# Designing a minibinder against a Streptococcus HAD superfamily hydrolase

Target sequence: MGLIQLGKCFTGDLLEQDIISQGIALKRGARQLLTFLKSKGYLLALATSSAPDRAVKILSQHDLLNFFDEMVFGTEVERGKPHPDIFLTACHRLGVVPKEVLIFEDSEAGLQSAYAAGAAAICIPDMKVPAPEILELASAVYSDLEEALDYFQSEINIKPSHLQ

Starting minibinder: MRPFPYRYRFDFEDSRGRRLTAEGRLSSPRLLPFFLRLALERVARILGDGEVVAITARLFDASGRLVFEERYRR

Backbone model:
Amino acid sequence: MGLIQLGKCFTGDLLEQDIISQGIALKRGARQLLTFLKSKGYLLALATSSAPDRAVKILSQHDLLNFFDEMVFGTEVERGKPHPDIFLTACHRLGVVPKEVLIFEDSEAGLQSAYAAGAAAICIPDMKVPAPEILELASAVYSDLEEALDYFQSEINIKPSHLQ
Amino acid sequence: MRPFPYRYRFDFEDSRGRRLTAEGRLSSPRLLPFFLRLALERVARILGDGEVVAITARLFDASGRLVFEERYRR
């Protein structure tokens, strides 16, 4: 069974796209989460509304480009979020089905897009917290990517089975 | 932050007959496959070269009721 992670929250929302001015930090925990997921053999895709050259430049400046097995840009799809098109395209390029996919998103349109694609989503709200009824589309909500990573790394109790 | 109303239990058996159980909490049943993969990777590391040959995945709701069960065997 293959698992993938998709979403644009690793570089923050588009407000952090002022990285052109230099000094805009990645969202808290982004590198650590990407490093963890790659170490576990996940396929990773970036699905962003940003222009290709801008997204690639930002990722290269942070040495993140090599984490992603695929990239899908808004200009490559017929319909933008909240339509599922960008995530369905990413799934196709990764060779996986949406039910095997976990998406990290920060926006209402992104959560709706993930839901319409049939993928599970984790919401990492940024400046604007999605409405409660939209947050119900997410499988989890965390304040940042570091908290999400802590959840994935914690609370797995493994012990010998004595009676089976 | 959402509460974690679900609990999972994964039971693993390897090719040498060793058995391990992985347990944890889960905020949504939709996350179960991802935590199964994470648990499997950690179990495989513990077992070393032993190959996992059987998995039983169970999910329990907040009242302790079994709401999902799947079994896999090679």

All structures and binding effects here are computed, not measured, and may be mistaken.

## 1. T21V

Binder strand residue T21 pairs its backbone with target K159 and hydrogen-bonds to target S161. What happens when valine, similar in shape but nonpolar, replaces it?

Result: The swap is predicted to leave the complex about as stable, so the starting design remains the current lead. V21 keeps the backbone pairing and rests against S161 without the hydrogen bonds, which suggests those bonds are dispensable.

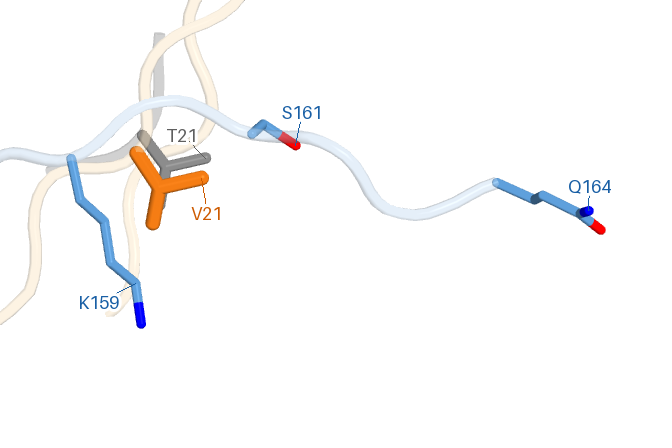
T21V near target K159, S161 and Q164, with the old side chain gray, the new one orange and target residues blue. Each close-up shows one of several predicted models, with close polar atoms joined by dashes; the text counts only contacts that most of the models share.

## 2. F4I

Binder loop residue F4 lies against target Y151. How does isoleucine fare there?

Result: Predicted stability hardly moves, and the swap is not kept. I4 has no lasting hold on the target, so the ring contact seems to contribute little.

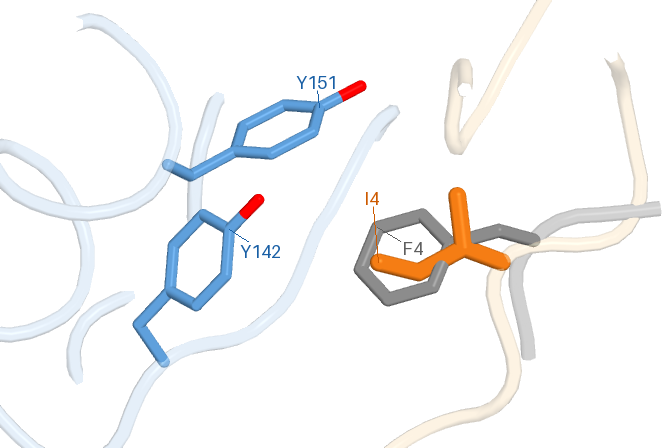
F4I with target Y142 and Y151.

## 3. F4L, T21V, E41D and R45E

Binder F4 touches target Y151, and binder T21 bonds to target K159 and S161. On the binder's helix, E41 forms a salt bridge with target K40, while R45 puts a like charge near that lysine. What do these swaps do together?

Result: They are predicted to stabilize the complex, and this variant becomes the current lead. L4 still meets Y151, V21 keeps its backbone pairing, and D41 only grazes K40, whose salt bridge passes to E45. Turning repulsion into attraction is a plausible reason, though R45E is not tested alone.

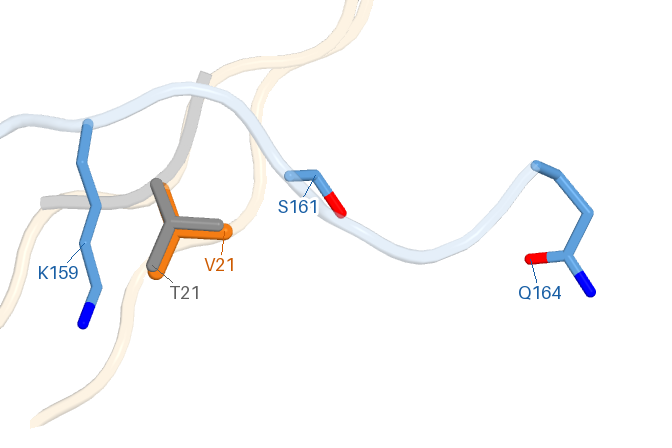
T21V with target K159, S161 and Q164.

## 4. R25Y, P33F, F34Q and V43I

Binder strand residue R25 hydrogen-bonds to target Y151 through its backbone. On the helix, P33 brushes target M1, F34 nestles against target Y42, L102 and F152, and V43 meets target I158. What follows from changing all four?

Result: The variant is predicted to destabilize the complex greatly and is discarded. No reliable binding arrangement emerges. Polar glutamine may suit the hydrophobic surroundings of F34 poorly, but the other swaps could share the blame.

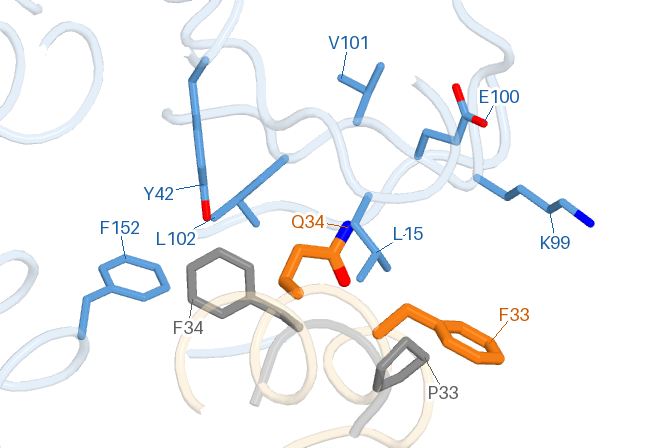
F34Q and P33F with target residues including Y42, L102 and F152.

## 5. Y8F and L26I

In the binder's sheet, Y8 lightly touches target E155 and I156, and L26 skims target Y151. Do these conservative swaps matter?

Result: The complex is predicted to be about as stable, and the current lead stays. F8 settles against I156 and I26 still skims Y151, while binder L38 loses contact with target Y42. Small gains and losses may cancel.

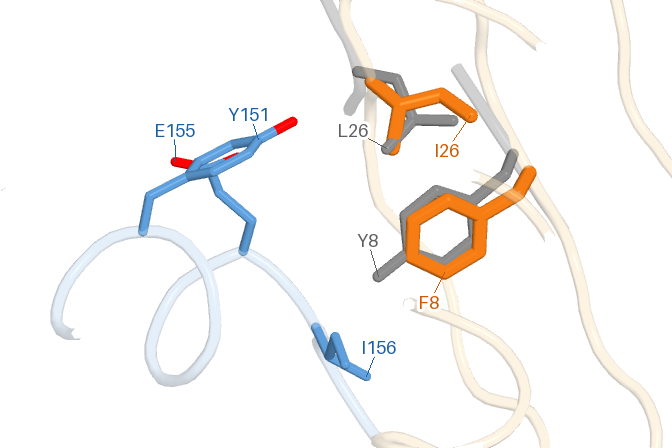
Y8F and L26I with target Y151, E155 and I156.

## 6. R19Q, E23V, R30Y and Y72F

Binder strand residues R19 and E23 pair their backbones with target S161 and N157, and E23 forms a salt bridge with target K159. Helix residue R30 bonds to the backbone of target A119 and touches A120, while Y72 sits outside the interface. How does this set fare?

Result: It is predicted to destabilize the complex and is dropped. The backbone pairing survives, but V23 cannot form the salt bridge, and Y30 gives up arginine's contacts, merely brushing target S139. Either loss could explain the decline.

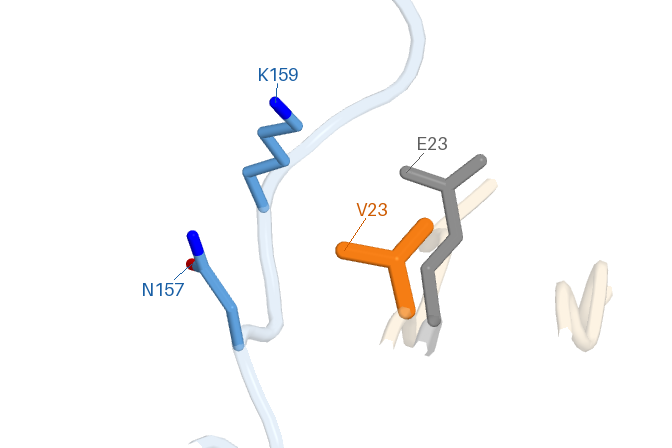
E23V with target N157 and K159.

## 7. F34R and D41E

Binder F34 contacts target Y42, L102 and F152, while D41 grazes target K40. What happens with arginine at 34 and glutamate back at 41?

Result: A large destabilization is predicted, with no trustworthy placement of the binder, so neither swap is kept. Since the starting design accommodates E41, the likelier cause is a charge pushed into a hydrophobic patch.

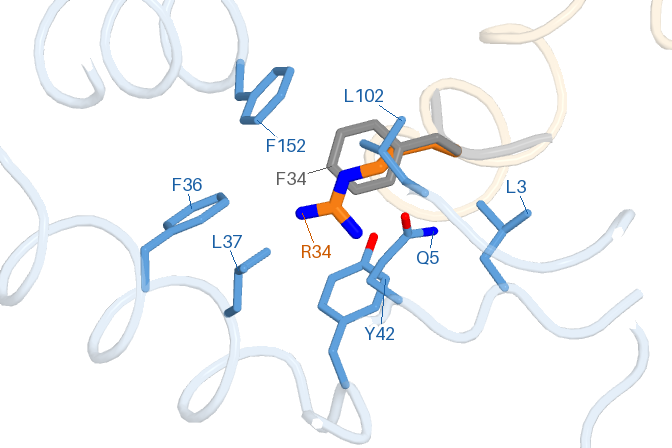
F34R, with the variant laid onto the earlier design's pose, near target F36, L37, Y42, L102 and F152.

## 8. L20P, P33R, F34L and F35Y

Binder strand residue L20 lies against target I158 and P160. On the helix, P33 brushes target M1, F34 meets target Y42, L102 and F152, and F35 meets target Y151, F152 and I156. What do these four replacements bring?

Result: Together they are predicted to destabilize the complex severely, and the current lead stands. The binder's position becomes uncertain. Proline lacks a backbone NH and may distort the strand, but both phenylalanines change too, so the causes cannot be separated.

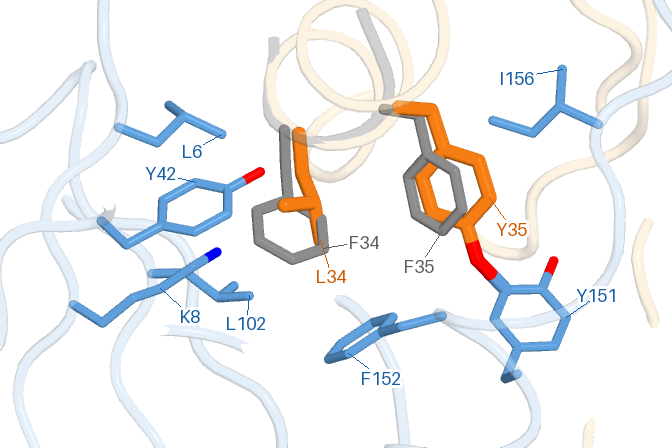
F34L and F35Y with target residues including Y42, L102, Y151, F152 and I156.

## 9. V21A, S28A, F34Y and I46T

Binder V21 pairs with target K159 and touches S161, and loop residue S28 touches target S139. On the helix, F34 meets target Y42, L102 and F152, and I46 meets target I158. How does the complex respond?

Result: The prediction is a much less stable complex with no dependable binding mode, and the variant is set aside. A hydroxyl at 34 may crowd a nonpolar site, and threonine offers I158 less hydrophobic surface. Neither explanation is tested separately.

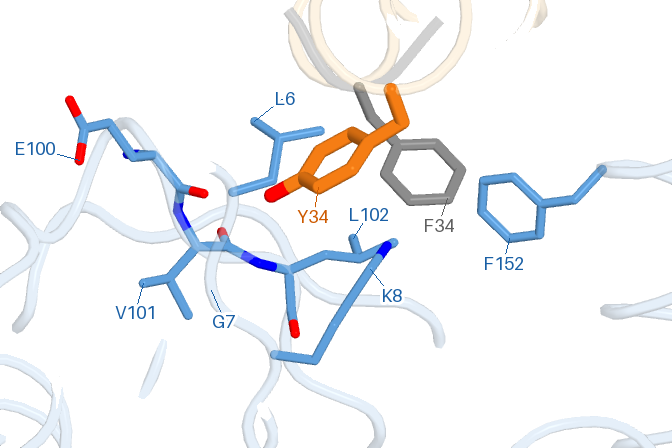
F34Y with target residues including E100, V101, L102 and F152.

## 10. R42M

Binder helix residue R42 leans against target I158. What does methionine do in its place?

Result: This swap alone is predicted to stabilize the complex greatly, giving a new current lead. M42 contacts both I156 and I158 of the target, and binder E23 and R25 gain backbone hydrogen bonds to target N157 and E155. A flexible, uncharged chain probably suits the isoleucines better than arginine, and may help the neighboring strands settle together.

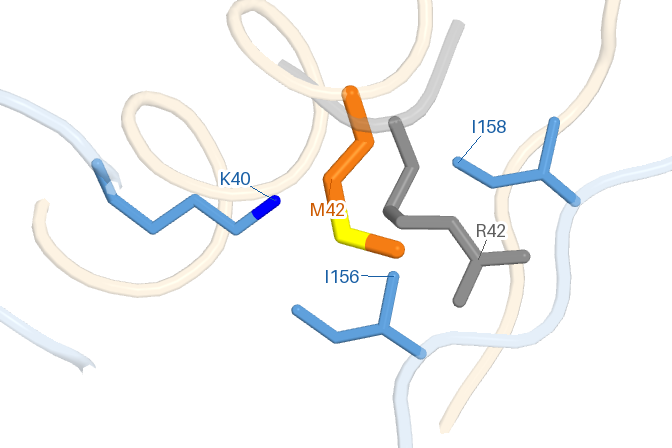
R42M with target K40, I156 and I158.

## 11. F35R

Binder helix residue F35 rests against target Y151, F152, E155 and I156. What is the effect of arginine here?

Result: The swap is predicted to destabilize the complex sharply and is not kept. R35 hydrogen-bonds to target S154 and the Y151 backbone but loses F152, while binder L4 and Y8 also lose contacts. The new polar bonds apparently cannot repay the loss of a ring among aromatic neighbors.

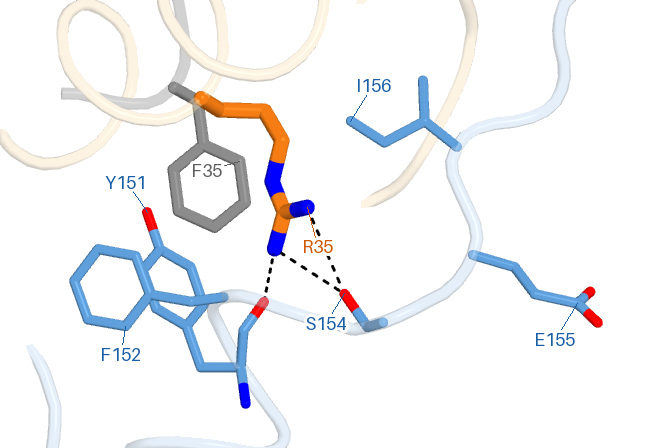
F35R with target Y151, F152, S154, E155 and I156.

## 12. L40V and V67L

Binder helix residue L40 touches target M1, while strand residue V67 has no regular target partner. What comes of shortening one and lengthening the other?

Result: The pair is predicted to stabilize the complex, and both swaps pass into the current lead. Neither new residue holds a contact with the target, so the contacts do not explain the gain.

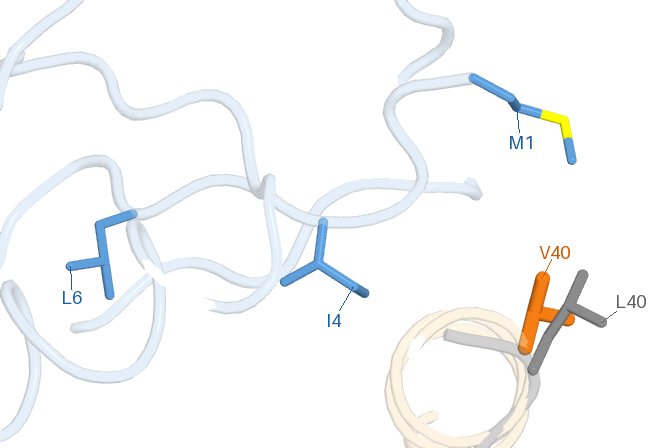
L40V with target M1, I4 and L6.

## 13. R25D, S27V, L31R and F35Y

Binder R25 bonds to target Y151 and E155, including a salt bridge to the latter, and loop residue S27 bonds to the backbone of target S139. On the helix, L31 touches target S139 and Y151, and F35 touches target Y151, F152 and E155. Where do these swaps lead?

Result: Predicted stability falls steeply, the binder finds no convincing placement, and the variant is dropped. D25 could repel E155, V27 lacks serine's hydroxyl, and R31 and Y35 add polarity to a hydrophobic face. Any of these might contribute.

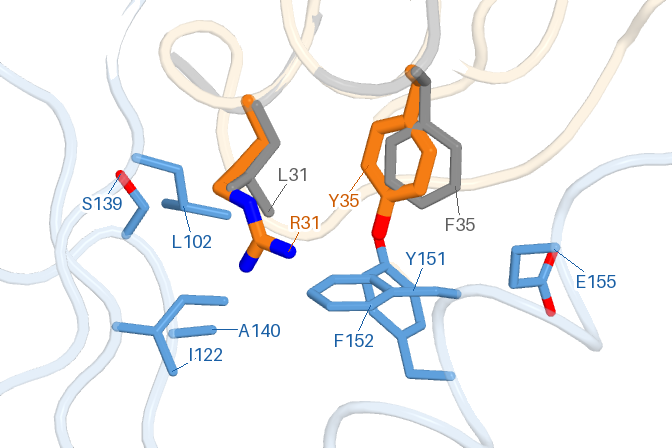
L31R and F35Y, with the variant laid onto the earlier design's pose, near target L102, S139, Y151, F152 and E155.

## 14. V53I

Binder strand residue V53 lies outside the interface. Does an extra methylene make a difference?

Result: Essentially no change in stability is predicted, and the current lead stays. I53 is also clear of the target, which probably explains why.

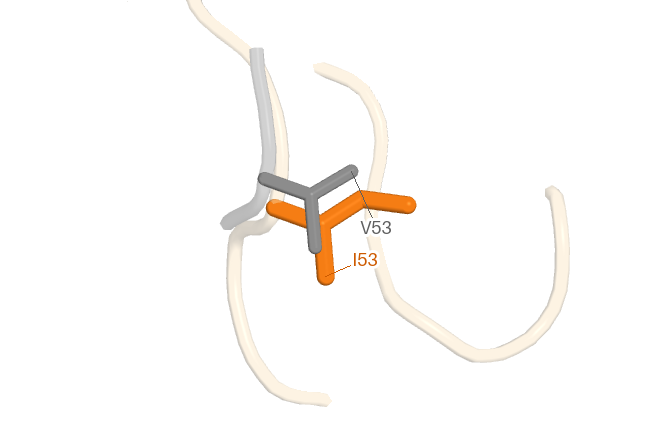
V53I, with no target residue close enough to draw.

## 15. R9N and F34V

Binder strand residue R9 grazes target S161. F34 now contacts target I4, L37, Y42, L102 and F152, and its backbone bonds to Y42. How do smaller side chains fare?

Result: They are predicted to destabilize the complex markedly and are not kept. N9 leaves the target. V34 retains the backbone bond but otherwise reaches only L102. Valine probably underfills the pocket, although R9N may play a part.

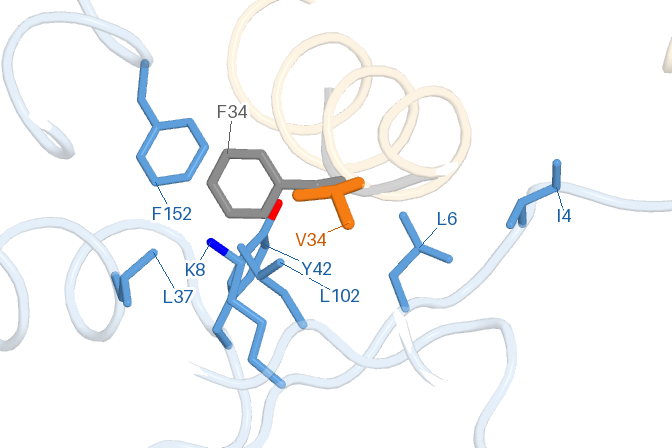
F34V with target residues including I4, L37, Y42, L102 and F152.

## 16. G48A

Binder loop residue G48 does not engage the target. What does adding a methyl group do?

Result: The complex is predicted to be neither more nor less stable, so glycine stays. A48 finds no target partner either.

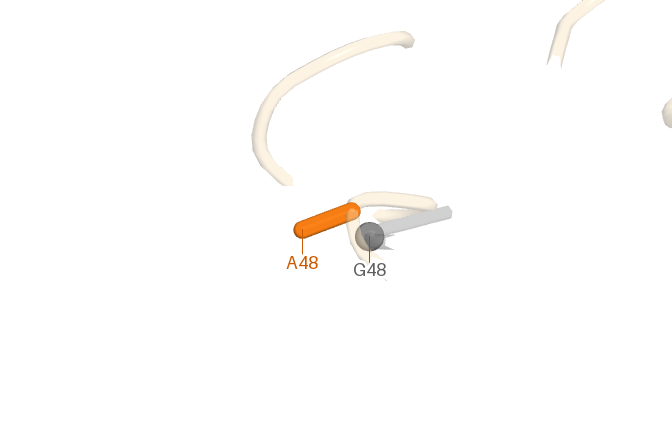
G48A, with no target residue near enough to show.

## 17. P3E and G48A

Binder loop residues P3 and G48 both lack lasting target contacts. What if glutamate at 3 accompanies alanine at 48?

Result: Again, predicted stability is about the same, and the current lead holds. Neither replacement engages the target, so the added charge seems to have little to act on.

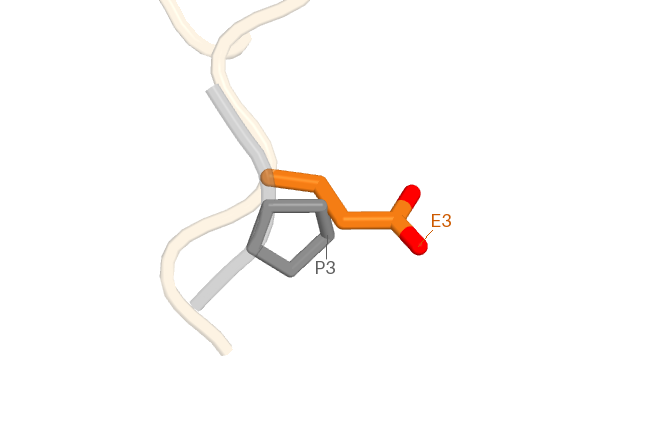
P3E, with no target residue within drawing range.

## 18. L47F and V53I

Binder helix residue L47 and strand residue V53 both sit off the interface. What does extra bulk do here?

Result: The swaps leave predicted stability roughly level and are not kept. F47 and I53 remain out of contact with the target, and the binder appears to tolerate them.

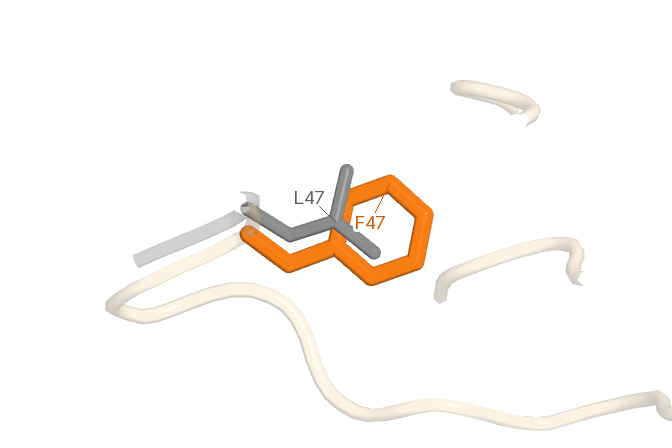
L47F, with no target residue close enough to draw.

## The final design

The best design is variant 12, which carries F4L, T21V, L40V, E41D, R42M, R45E and V67L. Its interface is confidently modelled, and its complex is predicted to be far more stable than the starting one.

Final sequence: MRPLPYRYRFDFEDSRGRRLVAEGRLSSPRLLPFFLRLAVDMVAEILGDGEVVAITARLFDASGRLLFEERYRR

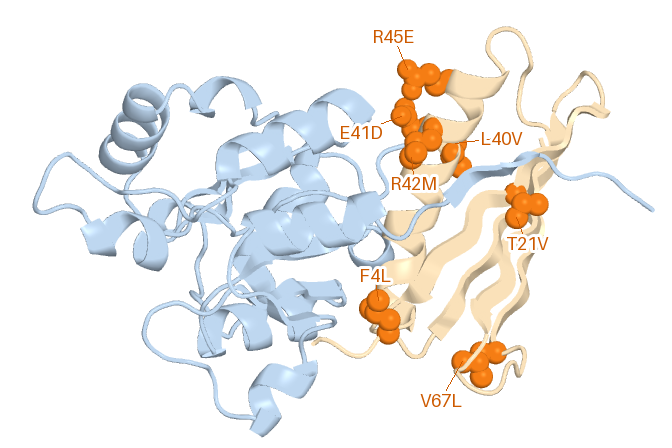
The final complex, with the target pale blue, the binder pale orange and the side chains that differ from the start as orange spheres.

## What this target wants from a binder

The predictions favor a hydrophobic helix face. Binder F34 sits among target L37, Y42, L102 and F152, and binder F35 lies against target Y151 and F152, with L31 and L38 alongside. Keep both phenylalanines: every variant replacing either is predicted to be much less stable, though only F35R is tested alone. Target I156 and I158 favor nonpolar partners, supplied by binder M42 and, for I158, by L20, V43 and I46.

Beside the helix, binder residues 19, 21 and 23 pair their backbones with target S161, K159 and N157, so proline in this strand is a risk. Around the edges, the favored designs keep binder E23 opposite target K159, binder R25 opposite target E155, and binder R30 at the backbone of target A119. They also avoid arginine at binder positions 42 and 45, near target K40, although the E45 salt bridge does not persist in the final model.

Most swaps away from the interface change little in these predictions. Above all, avoid charging or shrinking the aromatic residues at its center.